Substitutions in a minibinder against the copper chaperone PCu(A)C

The target was the copper chaperone PCu(A)C from Sphingomonas.

Target sequence: MRGAGRMTTIWSGAAAATAMLAACSQPAELRVDSAWIRMPAAAGRPGVVYFTVHGGEAPARLIAISSAWAIRTDMHESMGGPGGMASMKPIDHVDIPARADVAFAPGGRHAMVYGINPAVHVGDTMTFTFTFADGQRIRRIARVVGPAASGPA

Starting binder sequence: SEEEARKPITKDQMEWLKLILEHVAGTGEMRSLSEIVRASARLYIQRAWHKYGLAGNPTAREALRGLFDPEKTDAERREIARKILRILDAL

Predicted complex (target, then binder):
């Protein structure tokens, strides 16, 4: 019965077992790292949190940033202006292409952190939650640095 | 704790507390604030009441209690937050 020989073709479903072995590899994973927050010079002013989002296997959309130690975090994007003057455009999301790195860095995208609890001091850490459109939430520790710092170290 | 509530409110804590109360006065929402933010706000109101002799004042006590009462409506919470701000501004 050569119709049963299609079971040998179905045995080529060893390729499905190969797919299972591929599932054991380290696939691209949506993640956030390199987080640091620059504290404001005075209480009542916002700080700025910087970080990098590493895209996973599918496109993602960052829609919110929050911390238990602050009231609100708003996102802005740097825009080139006439005569070389930069401006900041408020944004409500950031698209994360698959397998791409998207940074919030000085001179680029900013996340302004309002109402930072006065118990937070330079040298501490602050945990941030990064919320994505699909409901995924990623928590990362940010190093707290002073108002004059240009980076986490 | 009662010991933490007796500590004097600092200038930075008072400034922060007013930001929180302005947020609640505008939104009526307490649940959008973290447990840490809510606990800190409660503590700093208690410190303000203690520092300024309001810990035994019935109006001040009821305002603090009401701000954190989950049964209050958004409209009621907005008014309570405004009341607390008025008390703090008068100190």
């Amino acid at each position: 019965m050569r119709g049963a020989g299609r079971m040998t073709t179905i045995w080529s479903g060893a390729a499905a077992a190969t797919a299972m072995l591929a599932a054991c590899s380290q696939p691209a994973e949506l993640r956030v790292d390199s987080a640091w927050i620059r504290m404001p010079a005075a209480a009542g002013r916002p700080g700025v949190v910087y970080f990098t989002v590493h895209g996973g296997e599918a496109p993602a959309r960052l829609i919110a940033i929050s911390s238990a130690w602050a009231i609100r975090t708003d996102m802005h994007e740097s825009m080139g202006g006439p005569g070389g003057m930069a401006s900041m455009k408020p944004i409500d999301h950031v698209d994360i292409p698959a397998r791409a790195d998207v940074a919030f860095a000085p001179g680029g995208r900013h996340a302004m952190v309002y109402g930072i609890n006065p118990a937070v001091h330079v040298g501490d850490t602050m945990t941030f939650t990064f919320t994505f459109a699909d409901g995924q939430r990623i928590r990362r520790i940010a190093r707290v640095v002073g108002p004059a710092a240009s980076g986490p170290a | 704790s009662e010991e933490e509530a007796r500590k004097p409110i600092t200038k930075d804590q008072m400034e922060w507390l007013k930001l929180i109360l302005e947020h609640v006065a505008g939104t009526g929402e307490m649940r959008s604030l973290s447990e840490i933010v809510r606990a800190s706000a409660r503590l700093y109101i208690q410190r303000a009441w203690h520092k300024y002799g309001l810990a035994g004042n019935p109006t001040a006590r009821e305002a603090l209690r009401g701000l954190f009462d989950p049964e209050k409506t958004d409209a009621e919470r907005r008014e309570i937050a405004r009341k607390i701000l008025r008390i703090l501004d008068a100190l």

Nothing was tested at the bench, so all structures and effects on binding are a model's predictions.

The first step applied p.Asp12Trp/p.Trp16Asn to helix 2 of the binder, and predicted binding was greatly reduced. Trp16 had rested against the target's Gly115, Asn117 and Pro118 and hydrogen-bonded to the Gly115 backbone, whereas Asp12 had only grazed the target's Ala43 and Pro118. The variant could not be placed reliably on the target. Asparagine cannot cover the surface that an indole ring does, which was a likely cause, although the new bulk at position 12 may also have interfered. The starting design was kept.

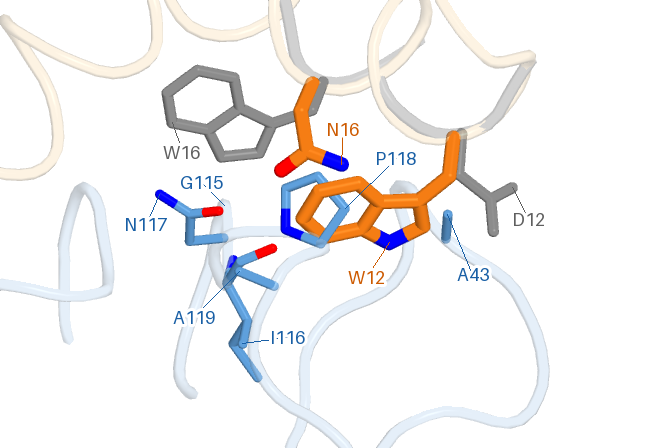
The p.Asp12Trp/p.Trp16Asn variant laid onto the earlier pose, with old side chains in gray, new ones in orange, and target residues, including Ala43, Gly115, Asn117 and Pro118, in blue. In every panel, a dashed line is a polar contact in that particular model; the text counts only contacts that most of the models share.

With p.Ser34Asn/p.Ile36Asn/p.Tyr44Met, the modelled interaction got much weaker. The binder's loop residue Ser34 had hydrogen-bonded to the backbone of target Ala68. In helix 3, Ile36 had lain against target Ala68 and Trp69, and Tyr44 against target Pro118. No dependable binding mode remained. Putting a polar amide in place of isoleucine plausibly spoiled a hydrophobic contact, but the three effects could not be separated.

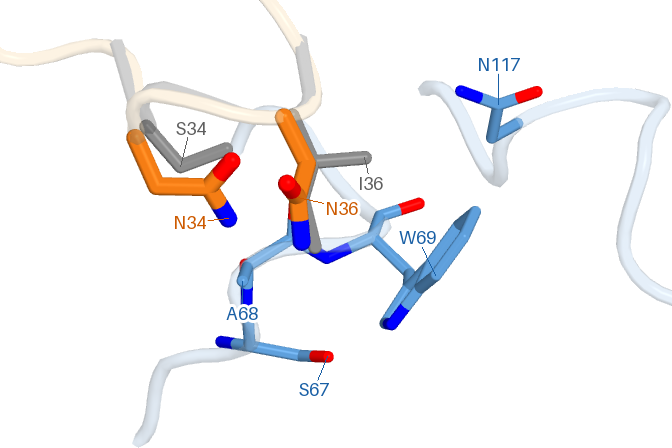
The p.Ser34Asn and p.Ile36Asn substitutions laid onto the earlier pose, near target Ser67, Ala68, Trp69 and Asn117.

The pair p.Trp16Leu/p.Ser40Ala was predicted to impair binding severely. Leucine is hydrophobic, but it lacks both the flat ring of tryptophan and the ring NH that can bond to the backbone of target Gly115. Alanine removed the hydroxyl through which Ser40, in helix 3, had bonded to target Asn117. Either loss could have contributed, and the model found no convincing complex.

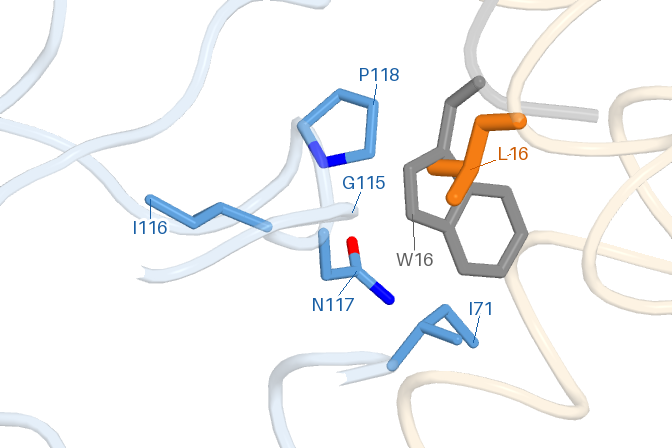
The p.Trp16Leu substitution beside target Ile71 and the stretch from Gly115 to Pro118.

A binder carrying p.Leu19Gln in helix 2 was predicted to bind more tightly. Leu19 had made only glancing contact with target Gly44 and Ile71, and glutamine did the same while also brushing target Gly115. An amide may suit the exposed backbone of these glycines better than a hydrocarbon does, though so small a change in contacts did not fully explain the gain. This became the best design so far.

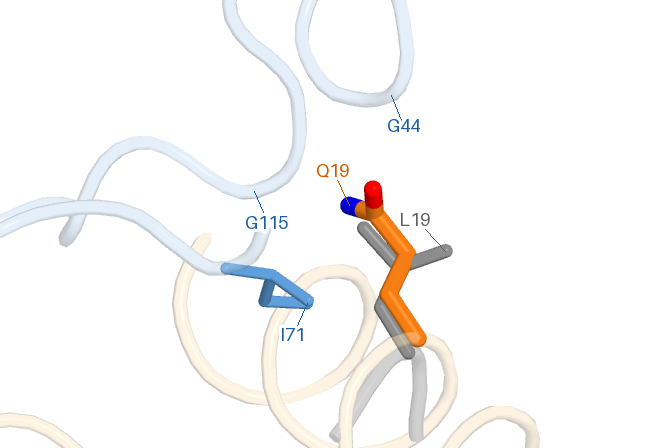
The p.Leu19Gln substitution with target Gly44, Ile71 and Gly115.

On that background, p.Gln19Arg/p.Ser40Ala sharply reduced predicted binding. A long, positively charged side chain replaced the amide near target Gly44, and the serine hydroxyl that bonded to target Asn117 was again removed. The binder's position became uncertain. Repulsion from the nearby target Arg45 was one possible reason. Ala40 had now appeared in two poor variants, but always with a partner, so its own cost was unknown.

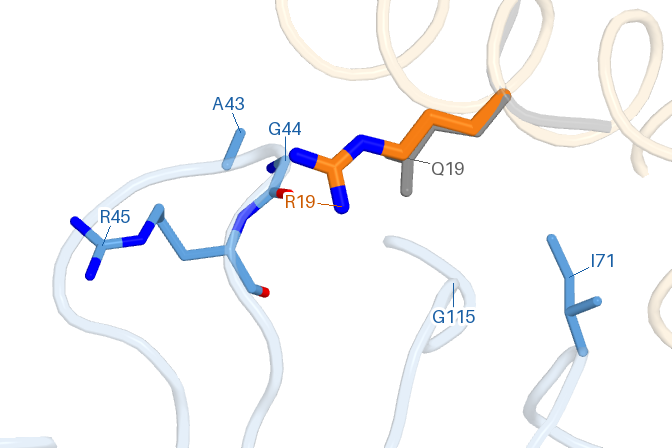
The p.Gln19Arg substitution laid onto the earlier pose, near target Gly44, Arg45, Ile71 and Gly115.

Next came p.Gln13Ile/p.Glu15Asn/p.Ile36Met, which was predicted to bind far more weakly. The binder's Gln13 and Glu15 had only skimmed target Pro118 and Ala43, respectively, while Ile36 had sat against target Trp69. Exchanging that compact, branched side chain for a longer, flexible one may have disturbed the fit, but with three substitutions and no trustworthy structure this remained a guess.

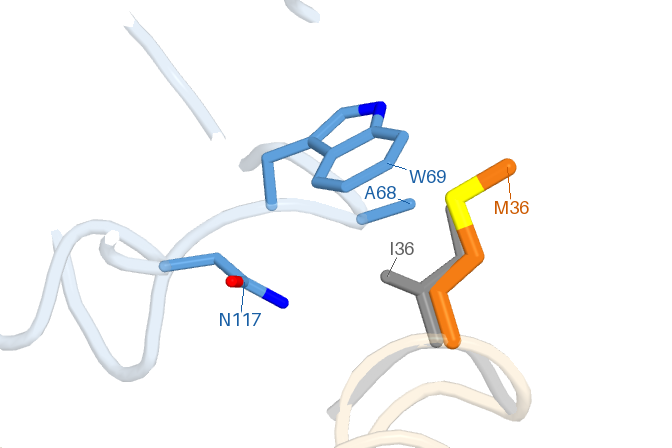
The p.Ile36Met substitution next to target Ala68, Trp69 and Asn117.

After p.Asp12Ala/p.Glu15Gln/p.His23Met, predicted binding was essentially unchanged. Binder positions 12 and 15 kept their faint contacts with target Pro118 and Ala43, suggesting that neither negative charge was essential. Farther along helix 2, Met23 touched target Ile71 more lightly than histidine had, with no evident net cost. The design with Gln19 alone remained the best so far.

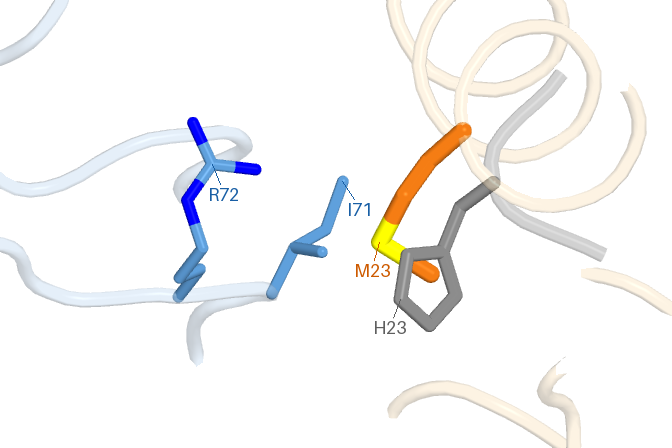
The p.His23Met substitution with target Ile71 and Arg72.

The single substitution p.Ile36Pro made the modelled interaction much weaker. Isoleucine had packed against target Trp69, and with proline the binder had no reliable placement. Proline reaches less far, restricts the backbone and lacks an amide hydrogen, so it may have both removed the packing and altered the start of helix 3. This step showed that position 36 was sensitive in its own right.

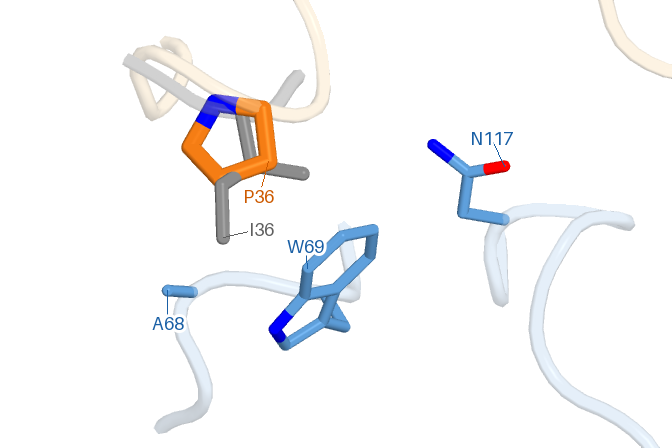
The p.Ile36Pro substitution beside target Ala68, Trp69 and Asn117.

The combination p.Glu15Val/p.Val37Glu was predicted to improve binding. Val15 settled against target Ala43, a small nonpolar partner that glutamate had hardly reached. In helix 3, Val37 had only grazed target Ala68 and Ala70, whereas Glu37 hydrogen-bonded to the backbone of target Ile71. Elsewhere, the binder's Gln13 now packed against target Pro118, and its Gln19 bonded to the backbone of target Gly44. Neither substitution could be credited alone, and both were carried forward.

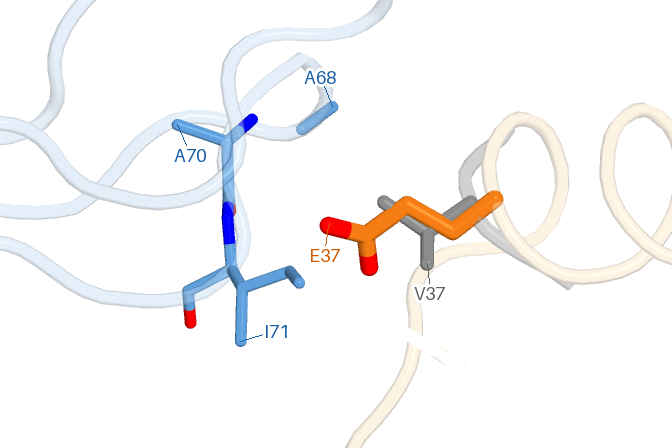
The p.Val37Glu substitution with target Ala68, Ala70 and Ile71.

When p.Arg31Ala was made in the binder's loop, predicted binding fell steeply. Neither arginine nor alanine made lasting contact with the target, yet the binder's His23 lost its packing against target Ile71. The effect was presumably indirect: Arg31 may help hold the loop and the adjoining helix in place. The arginine was retained.

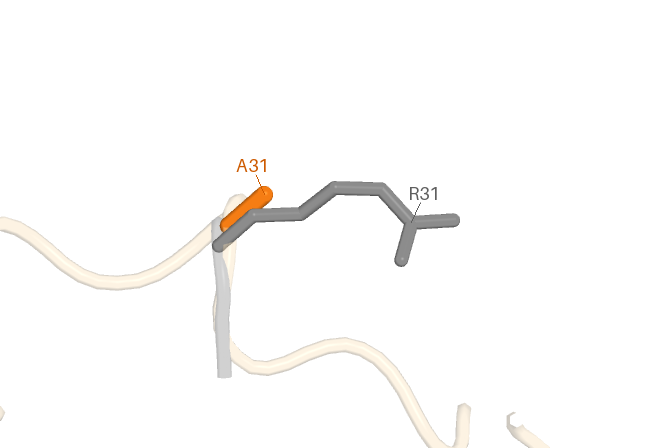
The p.Arg31Ala substitution, with no target residue near enough to be drawn.

The p.Gln13Glu variant was predicted to bind more weakly. Both side chains lay against target Pro118, so the contacts did not account for the difference. Because the two are nearly the same shape, charge was the likelier cause, as a carboxylate is costly to shield from water and proline offers it no compensation. Gln13 stayed.

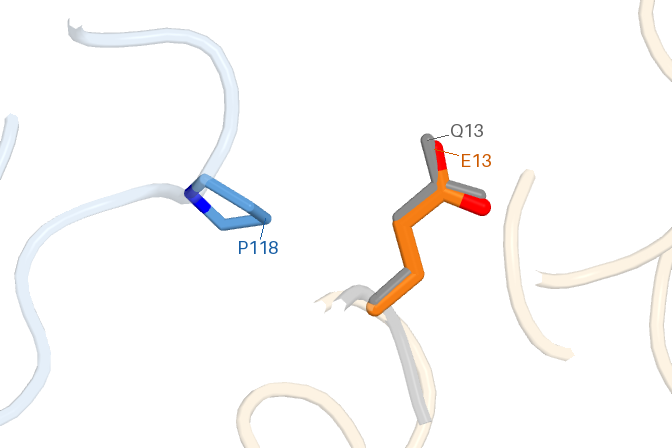
The p.Gln13Glu substitution beside target Pro118.

With p.Ile20Phe/p.His23Tyr/p.Glu37Val, the modelled interaction got much stronger. Tyr23 kept the contact with target Ile71 and extended to target Arg72. The restored Val37 gave up the backbone hydrogen bond and packed against Ile71 instead, while Phe20 touched that target residue less than isoleucine had. Packing also appeared between binder Trp16 and target Ile71, binder Gln19 and target Gly44, and binder Ile36 and target Ala68. The interface seemed to have settled into a closer, more hydrophobic fit, although no single substitution was isolated. This became the best design so far.

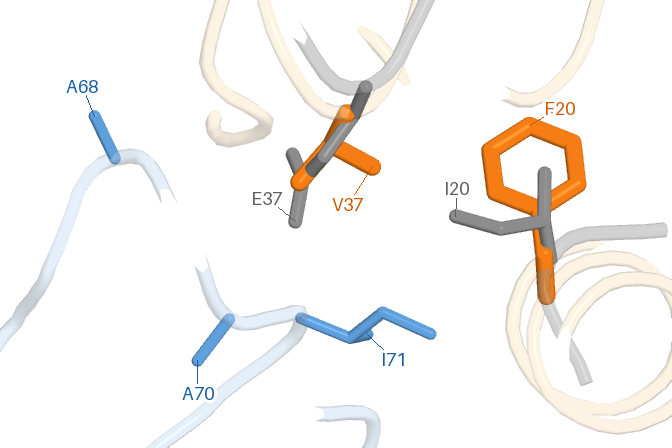
The p.Ile20Phe and p.Glu37Val substitutions with target Ala68, Ala70 and Ile71.

Introducing p.Gln19Leu/p.Tyr23His left predicted binding about where it was. Leu19 still lay against target Gly44 but could not hydrogen-bond to it. His23 kept target Ile71 and lost target Arg72, and the binder's Val37 no longer packed against Ile71. Those lost contacts therefore appeared dispensable here, even though glutamine had helped earlier, a reminder that a residue's value can depend on its neighbours. The pair was not adopted.

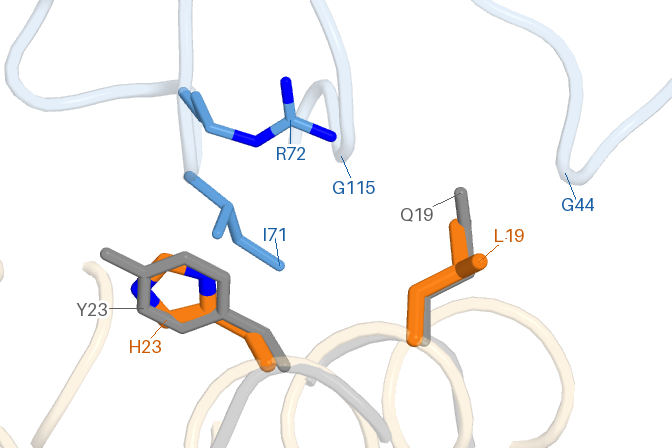
The p.Gln19Leu/p.Tyr23His substitutions near target Gly44, Ile71, Arg72 and Gly115.

For p.Phe20Leu/p.Tyr23His, the modelled interaction was about as strong as before. Leu20 packed against target Ile71 more fully than phenylalanine had, while binder position 23 again lost target Arg72 and Val37 lost its packing on Ile71. Neither Phe20 nor Tyr23 seemed essential. This hinted that removing Glu37 had mattered in the earlier large gain, though Leu20 could have been compensating. The best design so far was unchanged.

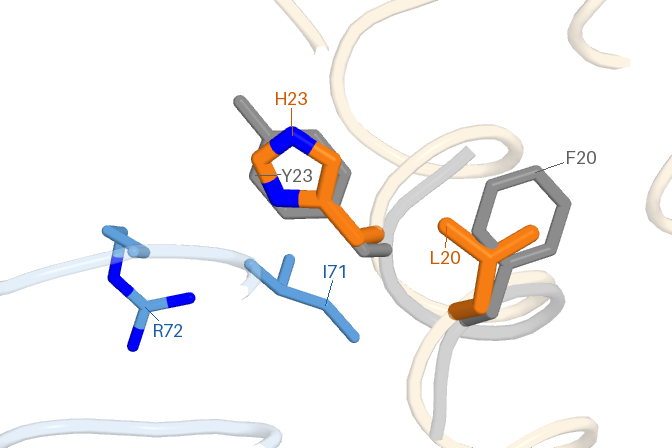
The p.Phe20Leu/p.Tyr23His substitutions with target Ile71 and Arg72.

The substitution p.Ser40His had no clear effect on predicted binding. The serine's hydrogen bond to target Asn117 gave way to histidine packing against target Trp69 and Asn117, and the binder's Tyr44 took over bonding to Asn117. Meanwhile, binder Tyr23 and Val37 lost their packing against target Arg72 and Ile71, respectively. Gains and losses may have cancelled, and Ser40 was kept.

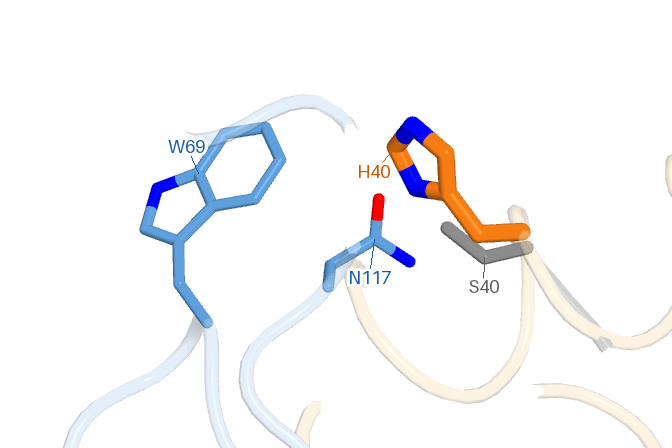
The p.Ser40His substitution beside target Trp69 and Asn117.

A binder with p.Trp16Lys was predicted to bind far more weakly. Tryptophan had spanned target Ile71, Gly115, Asn117 and Pro118 while bonding to the Gly115 backbone, and the lysine variant could not be positioned with any certainty. Lysine can donate hydrogen bonds, but a narrow, flexible, charged chain is probably a poor replacement for a broad ring. Made alone, this substitution supported the importance of Trp16 that the earlier pairs had suggested.

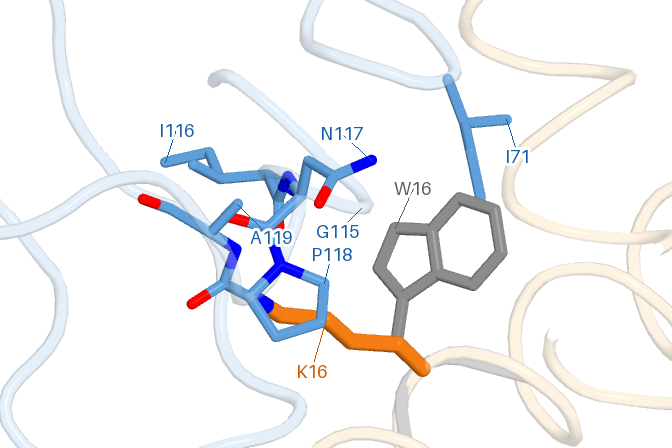
The p.Trp16Lys variant laid onto the earlier pose, near target Ile71, Gly115, Asn117 and Pro118.

With p.Val37Trp, predicted binding was greatly reduced. Valine had packed only against target Ile71, whereas tryptophan also covered target Ala68 and Ala70 and hydrogen-bonded to their backbones. However, binder Gln19 and Tyr23 lost their packing against target Gly44 and Arg72. The large ring may have wedged helix 2 out of its preferred position, so that richer local contacts came with a poorer overall fit. Valine was retained.

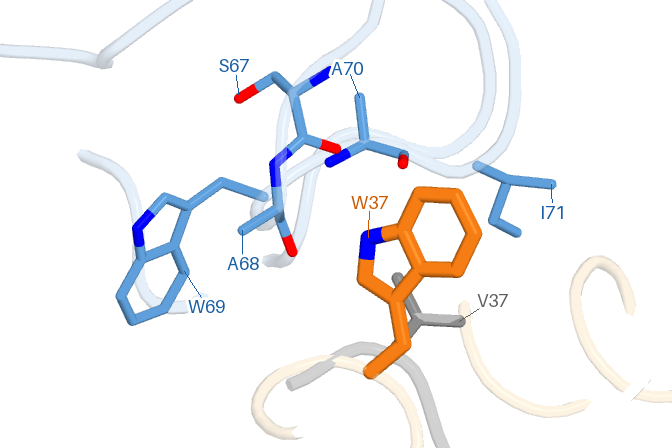
The p.Val37Trp substitution with target residues Ser67 through Ile71.

The best design overall was the one reached with p.Ile20Phe/p.His23Tyr/p.Glu37Val. It differed from the start by p.Glu15Val/p.Leu19Gln/p.Ile20Phe/p.His23Tyr, since position 37 had returned to valine. It was predicted to bind much more tightly than the starting design, and its interface was modelled with confidence.

Final binder sequence: SEEEARKPITKDQMVWLKQFLEYVAGTGEMRSLSEIVRASARLYIQRAWHKYGLAGNPTAREALRGLFDPEKTDAERREIARKILRILDAL

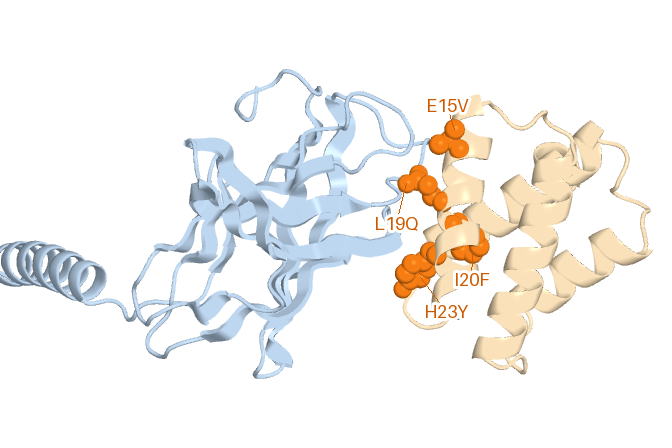
The whole final complex, with the target in pale blue, the binder in pale orange, and side chains that differ from the start as orange spheres.

Against this target, the predictions favored a binder that surrounded target Ile71 with nonpolar surface and offered neutral hydrogen-bonding groups to the neighbouring loops. The clearest preferences were for tryptophan at binder position 16, bridging target Ile71 and the Gly115 to Pro118 loop, and for isoleucine at position 36, against target Ala68 and Trp69. The binder's Ser34, Ser40 and Tyr44 met target Ala68, Asn117 and Pro118, respectively, although none was shown to be necessary alone and histidine was tolerated at 40.

Around that core, the favored binder had neutral glutamine at 13, valine at 15 against target Ala43, glutamine at 19 by the backbone of target Gly44, and a compact valine at 37. In the combinations tried there was room for leucine at 19 or 20 and histidine at 23. The predictions argued against replacing Trp16, putting proline at 36, a negative charge at 13 or tryptophan's bulk at 37, and against trimming Arg31 merely because it made no steady contact with the target.